# Designing a minibinder against a DUF4230 domain-containing protein

Target, a DUF4230 domain-containing protein: MKRKLVNGLIIALSLTLMMVTWNTYRGYKNKQKNTVQAIENINNMSELTEDEIITKLNKEHSLNVLSGSITLRVSYDNQDNFDDDMLGNIWGKLKLRHYTSTNTYSFMFAYGLNELPIEIKEGVPYITISNNRLNLIKFELVSTDVDSKTGMFADIFSPTEINALNERIKKIAKNDIQSNNELRSQAMVNLQDDIRELIGNNVIFNINEFDVVERNEFKIMEVKE

Starting binder, 83 residues: MRRRRRILVIRVRFLIEFEDEDGKRRSTLEIYLTYVFSSSSSSRVNLSSFARFSLPLALPLAKLFGGPGARIEIEFEEEEVEE

Predicted complex (target, then binder):
Amino acid sequence: MKRKLVNGLIIALSLTLMMVTWNTYRGYKNKQKNTVQAIENINNMSELTEDEIITKLNKEHSLNVLSGSITLRVSYDNQDNFDDDMLGNIWGKLKLRHYTSTNTYSFMFAYGLNELPIEIKEGVPYITISNNRLNLIKFELVSTDVDSKTGMFADIFSPTEINALNERIKKIAKNDIQSNNELRSQAMVNLQDDIRELIGNNVIFNINEFDVVERNEFKIMEVKE
Amino acid sequence: MRRRRRILVIRVRFLIEFEDEDGKRRSTLEIYLTYVFSSSSSSRVNLSSFARFSLPLALPLAKLFGGPGARIEIEFEEEEVEE
Repeated sequence: MKRKLVNGLIIALSLTLMMVTWNTYRGYKNKQKNTVQAIENINNMSELTEDEIITKLNKEHSLNVLSGSITLRVSYDNQDNFDDDMLGNIWGKLKLRHYTSTNTYSFMFAYGLNELPIEIKEGVPYITISNNRLNLIKFELVSTDVDSKTGMFADIFSPTEINALNERIKKIAKNDIQSNNELRSQAMVNLQDDIRELIGNNVIFNINEFDVVERNEFKIMEVKE
Repeated sequence: MRRRRRILVIRVRFLIEFEDEDGKRRSTLEIYLTYVFSSSSSSRVNLSSFARFSLPLALPLAKLFGGPGARIEIEFEEEEVEE
């Protein structure tokens, strides 16, 4: 019960914040754009009915709106012994070692087109799109290069230890890509371009943002607890 | 219409330094990220916002290497390389 209420509140707050942020930002720019777009819309009125637009969009099921890669180069140098008493984990052997890995991951965001809200007003389709329908559907290792150098008194990393480290690096990187507001914003712009290719330039988008404002802000780290 | 997409390359670097309890010895962790993706040519990327959203990646990695009780100092740089 409390989890569902908390989830509902989070959703509602995120939706409100996204709508306010986008509405303010787009309101300023869209007033100029809306004048030009209204002229273009009159000249480029859609010949498609609501049913034809829905059928075209539903045929796609989902759109791959942003793909790319992230390369992480992680270099660790230990100039000193790490206190074993402070750490009971797999990293105790890293105290006397140099470790470098370069991992490249490909990623892809897709947008679900099922039951997209569409309303046609005066021959112009109005489509509501939402950040919460944008999903990271691919995050895969493309290449890896690992170089480890062991100090005089330390064991080399075993293949199992290297694999465990790389899996944790992958998971952390995936979560960062999935939650990256700038990447998600670029994907939403690409979505609009892709929809315009499918049904014509004569379309207006209503954008609902979701959950991106609740992420932690940047802060300077001083002391780890 | 798709002629308006460009390839963006964004590089972010974090340098993370760890100190032991007496502050005399240090370990360093460098994280260098390169993002490559296609974007609309009419879109602009806010580089400082991009780096701020990439920082959560650095903190879990710093915890992974640094362990409990380590003092962490983070420096970052960012750069957009077009085309």

The site combines a target strand, around S69 to D77, with neighboring helical residues from E161 to R196. The binder's second strand pairs with the target strand through backbone hydrogen bonds, while its helix lies against target residues such as L165, I169 and I172.

All structures and outcomes here are computed rather than measured, so real binding may differ. Each step mutates the best design so far, initially the starting binder, and is compared with it.

## Step 1

Q: True or false: R to N at position 44, with I to L at position 72, changes predicted binding very little.

A: True, and neither mutation is kept. Binder loop residue 44 only grazes target E182 and Q186 in either form. On the binder's third strand, I72 brushes target M221 and E222, while leucine makes no lasting contact. Both positions are peripheral, which probably explains the tolerance.

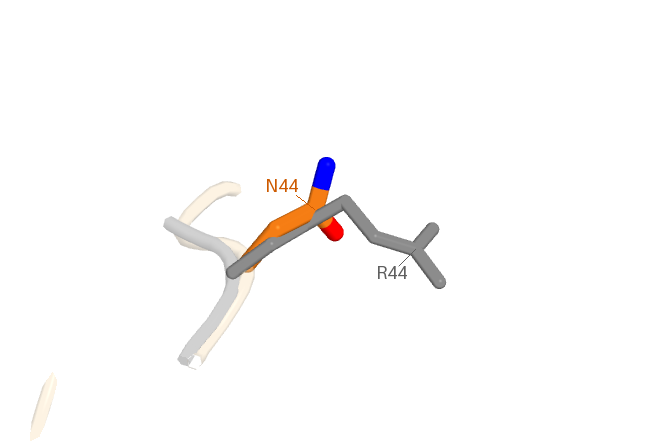
R to N at position 44, with no target residue near enough to draw; in close-ups, old side chains are gray, new ones orange and target residues blue. Dashes in these pictures mark polar contacts in a single prediction; the discussion ignores those that don't recur across predictions.

## Step 2

Q: Does P to L at position 60 improve predicted binding?

A: No, it stays about the same, and the mutation is dropped. In the binder's helix, proline rests on target I172, whereas leucine rests on target R168 in a shifted pose. Binder L57 also loses target A173. Leucine generally suits a helix, but here it seems merely to exchange contacts.

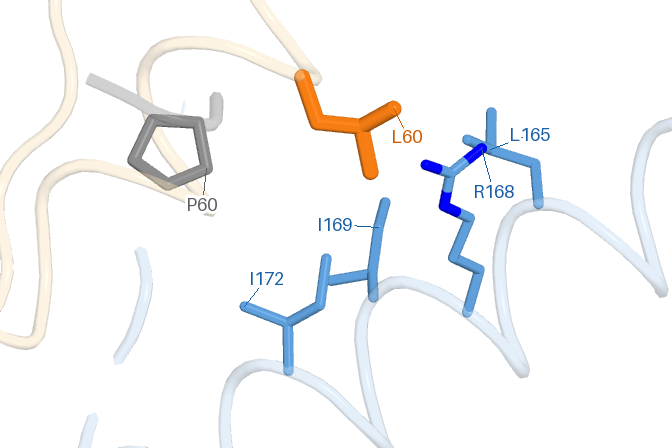
P to L at position 60, with target L165, R168, I169 and I172.

## Step 3

Q: What does I to R at position 72 do to predicted affinity?

A: It reduces it, so isoleucine stays. Arginine trades a glancing contact with target M221 and E222 for one with target V223, and the pose shifts. These faint contacts do not explain the decline. Since leucine is tolerated, the binder's own fold may prefer a hydrophobic residue here.

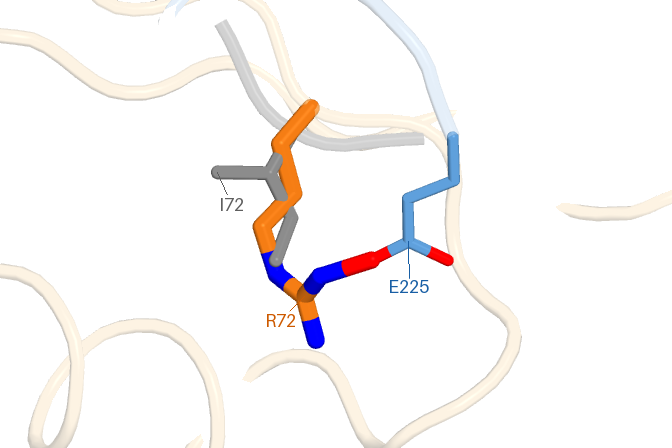
I to R at position 72, with target E225 and the old binder laid onto the new pose.

## Step 4

Q: With E to D at position 30 and A to H at position 70, is the binder predicted to hold on any differently?

A: Not really, and neither mutation is adopted. Binder strand residue 30 pairs with target S75 through its backbone, which the shorter aspartate does too. Binder loop residue 70 has no stable target contact before or after. The pose moves, but neither side chain appears central to it.

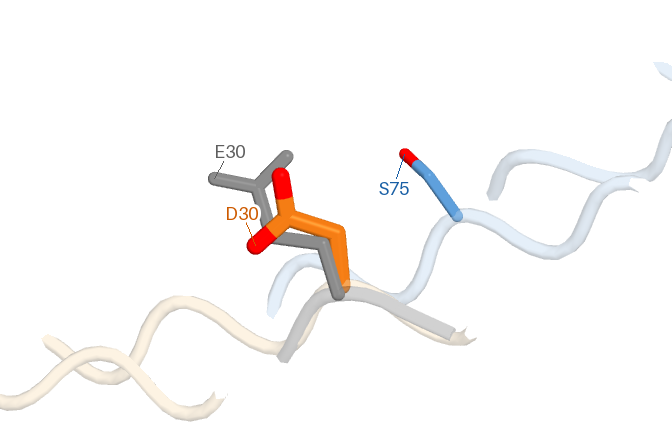
E to D at position 30, with target S75 and the old binder laid onto the new pose.

## Step 5

Q: Are F to L at position 37 and S to V at position 43 expected to damage the interface?

A: No, predicted binding holds, though the pair is not kept. Binder strand residue F37 contacts target L66, L183 and Q186, of which the smaller leucine retains only L183. In the following binder loop, valine packs against target Q186, which serine only skims. The pose shifts and nearby hydrogen bonds rearrange, so gains may offset losses.

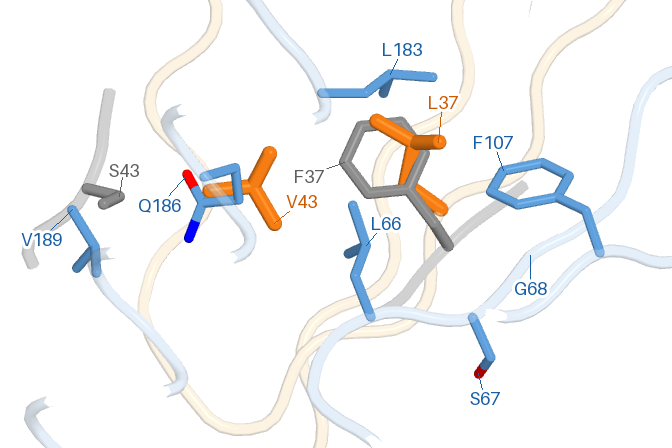
F to L at position 37 and S to V at position 43, with target residues including L66, L183 and Q186.

## Step 6

Q: True or false: I to K at position 31, with S to Q at position 40, changes predicted binding very little.

A: False; it deteriorates sharply, and both are discarded. The variant cannot be placed reliably on the target. Beforehand, binder loop residue S40 hydrogen-bonds to target N190 and D193, while I31, on the pairing strand, hardly meets target R73. Lysine might destabilize the binder's fold, or glutamine might crowd the loop, but their effects cannot be separated.

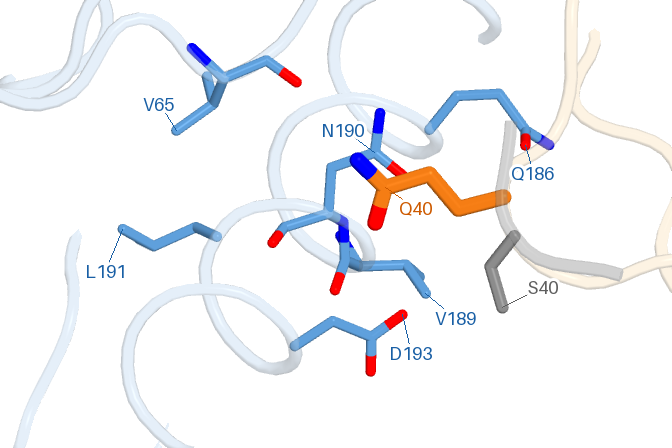
S to Q at position 40, laid onto the earlier pose, with target residues including N190 and D193.

## Step 7

Q: Does S to N at position 54 improve predicted binding?

A: No, it worsens, so serine stays. This binder helix residue lightly touches target D176 and N180, and asparagine brushes only D176. As the pose shifts, binder S40 loses its hydrogen bond to target D193, and binder F53 leaves target N181. The local contacts explain little, although asparagine is generally a weak helix former.

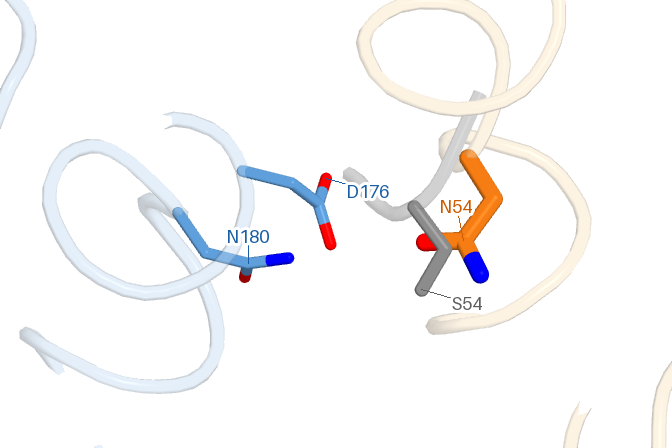
S to N at position 54, with target D176 and N180 and the old binder laid onto the new pose.

## Step 8

Q: What do Y to F at position 35 and S to N at position 38 do to predicted affinity?

A: They lower it, and both are dropped. On the binder's pairing strand, phenylalanine keeps tyrosine's packing against target I70 and I177 but lacks the hydroxyl to hydrogen-bond with target D176. Binder residue 38 switches its backbone bond from target N190 to S67, and binder R5 loses its salt bridge to target D194. The missing hydroxyl is a plausible cause, but is not tested alone.

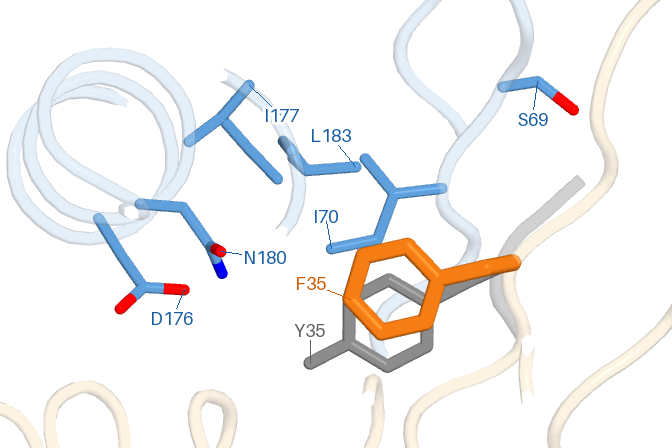
Y to F at position 35, with target residues including I70, D176 and I177.

## Step 9

Q: With E to W at position 21 and L to V at position 64, is the binder predicted to hold on any differently?

A: Yes, it holds far less well, and neither is retained. No dependable pose emerges. Beforehand, binder loop residue E21 has no lasting target contact, while helix residue L64 lies against target W91, L165 and R168. Valine is shorter and less suited to helices, which could matter, but the bulky tryptophan may also be responsible.

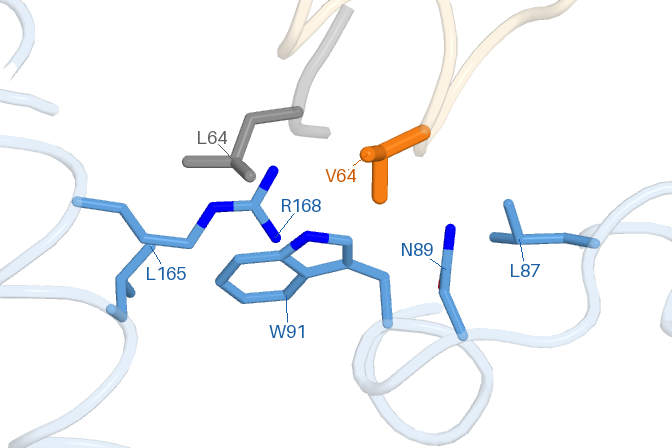
L to V at position 64, laid onto the earlier pose, with target residues including W91, L165 and R168.

## Step 10

Q: Is L to F at position 64 expected to damage the interface?

A: No, predicted binding benefits, and this becomes the best design so far. The pose shifts, and binder residue 64 gives up target W91 and R168, keeps L165, and gains E161 and I162. The larger aromatic ring probably covers this partly hydrophobic stretch of target helix better. With no accompanying mutation, the gain belongs to phenylalanine.

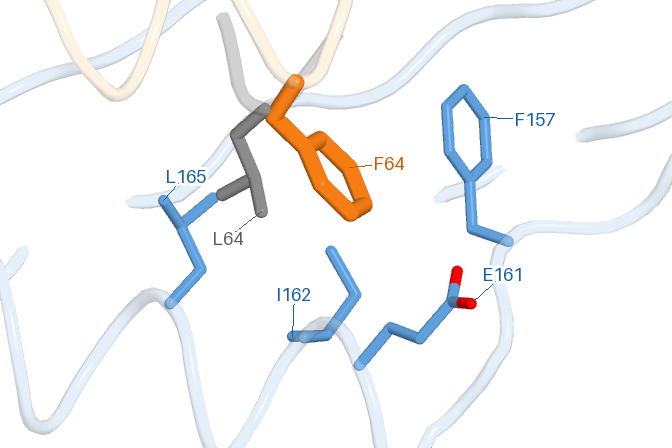
L to F at position 64, with target F157, E161, I162 and L165 and the old binder laid onto the new pose.

## Step 11

Q: True or false: F to S at position 18, with T to V at position 34, changes predicted binding very little.

A: False; it falls steeply, so both are rejected. On the binder's first strand, F18 packs against target Y76, a contact the small, polar serine loses. Binder residue 34 keeps its backbone pairing with target T71. The pose shifts, and binder R5 loses its salt bridge to target D194. Losing the ring is the likelier cause, though valine may contribute.

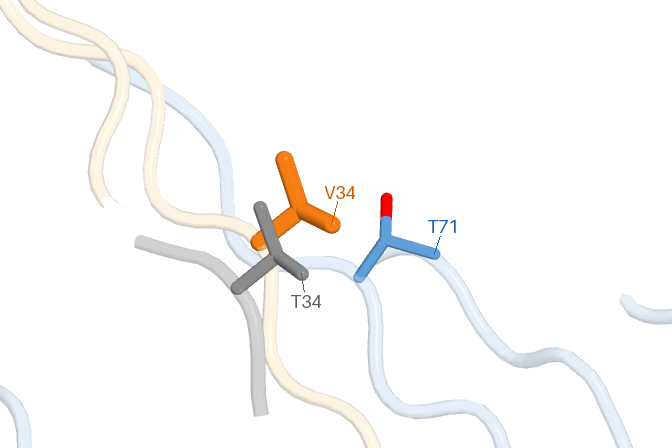
T to V at position 34, with target T71.

## Step 12

Q: Do F to L at position 53 and F to E at position 64 improve predicted binding?

A: No, it weakens, and both phenylalanines stay. In the binder's helix, F53 contacts target D176, S179, N180 and R215, whereas leucine meets N180, N181 and E182. Binder E64 forms a salt bridge with target R168 but abandons target E161, I162 and L165. The charge pair apparently cannot make up for what the two rings provide.

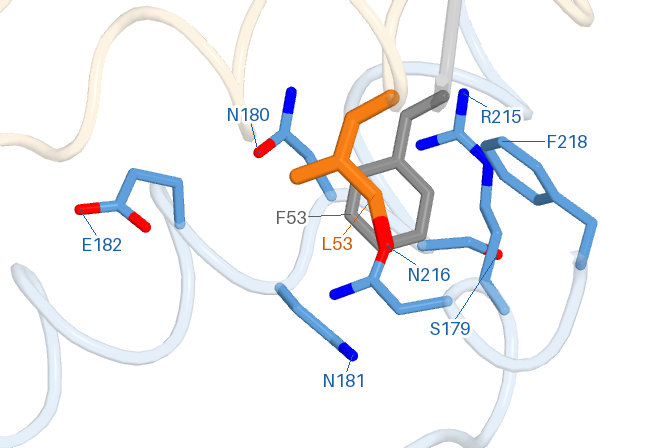
F to L at position 53, with target residues including S179, N180, N181 and E182.

## Step 13

Q: What do E to D at position 30 and P to E at position 60 do to predicted affinity?

A: They raise it, and both join F64 in the best design so far. Binder D30 preserves the backbone pairing with target S75. Binder P60, which by now rests on target R168 and I169, becomes a glutamate that forms a salt bridge with R168 and packs against I169 and I172. Binder L57 and L61 also gain contact with target L72.

Glutamate seems the likelier contributor, since it offers both a complementary charge and a short nonpolar stem, and the variant containing D30 in step 4 changes little. Neither mutation is tested alone, however.

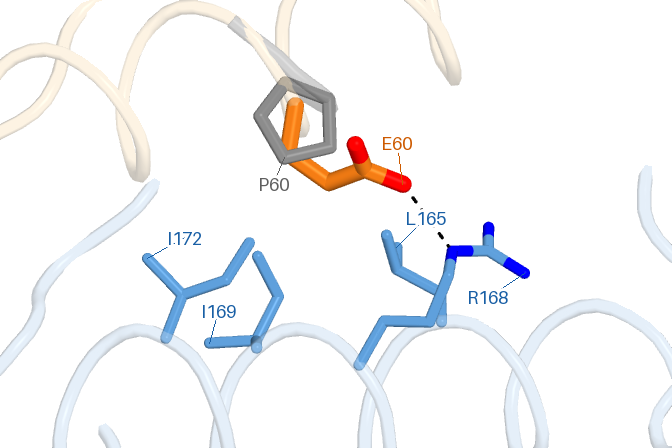
P to E at position 60, with target L165, R168, I169 and I172 and the old binder laid onto the new pose.

## Step 14

Q: With F to R at position 18, is the binder predicted to hold on any differently?

A: Yes, its hold weakens, so phenylalanine stays. Arginine loses the packing against target Y76 and finds no stable replacement, and the pose shifts. Serine loses the same contact in step 11, suggesting that this binder position needs hydrophobic bulk, for the target, its own fold or both.

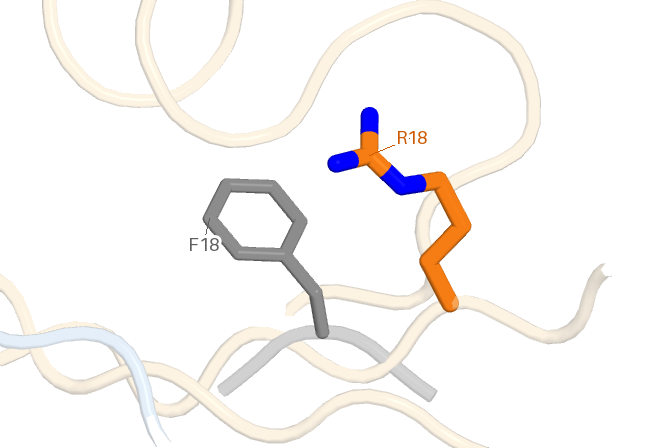
F to R at position 18, with the old binder laid onto the new pose and no target residue near enough to draw.

## Step 15

Q: Are F to H at position 50 and F to W at position 53 expected to damage the interface?

A: Yes, predicted binding suffers, and both are dropped. In the binder's helix, the more polar histidine loses F50's contacts with target E182 and L183. Tryptophan keeps target N180 but loses D176 and S179. Binder Y35 also loses its hydrogen bond to target D176. Aromatic character alone seems insufficient, though either mutation could be at fault.

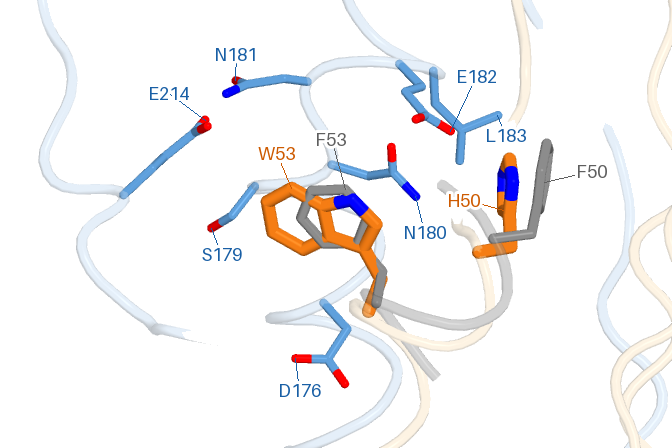
F to H at position 50 and F to W at position 53, with target residues including D176, N180, E182 and L183.

## Step 16

Q: True or false: L to A at position 29, with G to P at position 67, changes predicted binding very little.

A: False; it declines, and neither is kept. Binder strand residue L29 leans on target Y76, whereas alanine only grazes target S75. Binder loop residue 67 has no persistent target contact in either form, but proline restricts the backbone. Lost packing, loop strain or both may underlie the shifted pose and the decline.

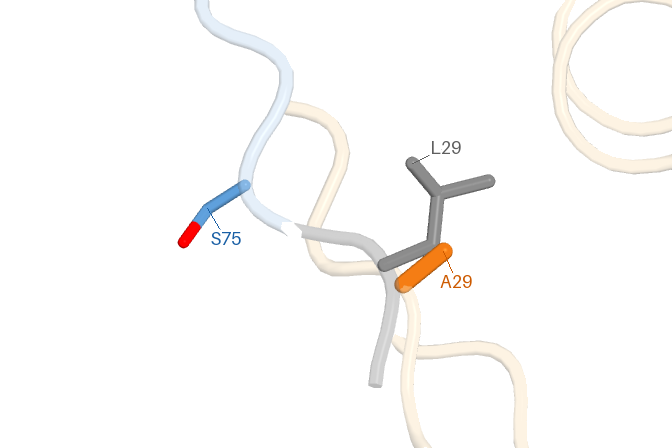
L to A at position 29, with target S75 and the old binder laid onto the new pose.

## The final design and what the target wants

The overall best design comes from step 13 and carries E to D at position 30, P to E at position 60 and L to F at position 64. It is predicted to bind better than the starting binder, with a confidently modelled interface.

Final binder: MRRRRRILVIRVRFLIEFEDEDGKRRSTLDIYLTYVFSSSSSSRVNLSSFARFSLPLALELAKFFGGPGARIEIEFEEEEVEE

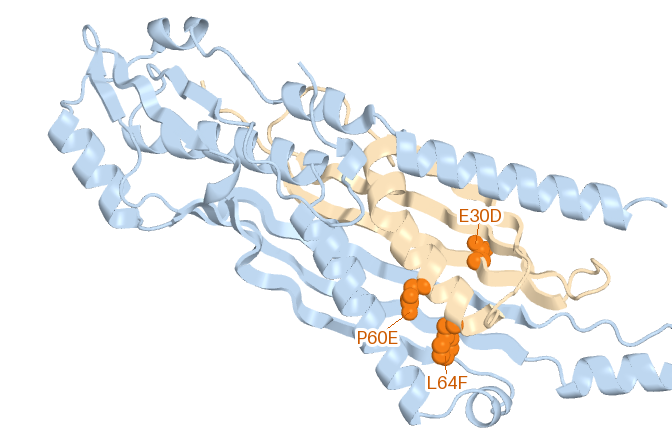
The final complex, with the target pale blue, the binder pale orange and side chains that differ from the start as orange spheres.

The predictions favor a binder strand whose positions 28, 30, 32, 34 and 36 pair with the target's backbone from D77 to S69. Hydrophobic side chains flank this pairing: binder F18, L29 and F65 meet target Y76, and binder L33, L57 and L61 meet target L72. Binder Y35 adds both packing and a hydrogen bond to target D176, while binder S38 to S40 and R5 supply polar contacts around target Q186 to D194.

On the binder's helix, the best-supported choice is phenylalanine at position 64, against target F157, E161 and L165. The predictions also favor glutamate at position 60 beside target R168, and phenylalanines at positions 50 and 53, although that evidence comes from paired mutations.

They disfavor arginine at binder positions 18 and 72, and asparagine at position 54. With less certainty, they argue against shrinking the side chains at positions 18, 29 and 64, altering I31 and S40 together, removing the hydroxyl of Y35, or trading the ring at position 64 for a charge.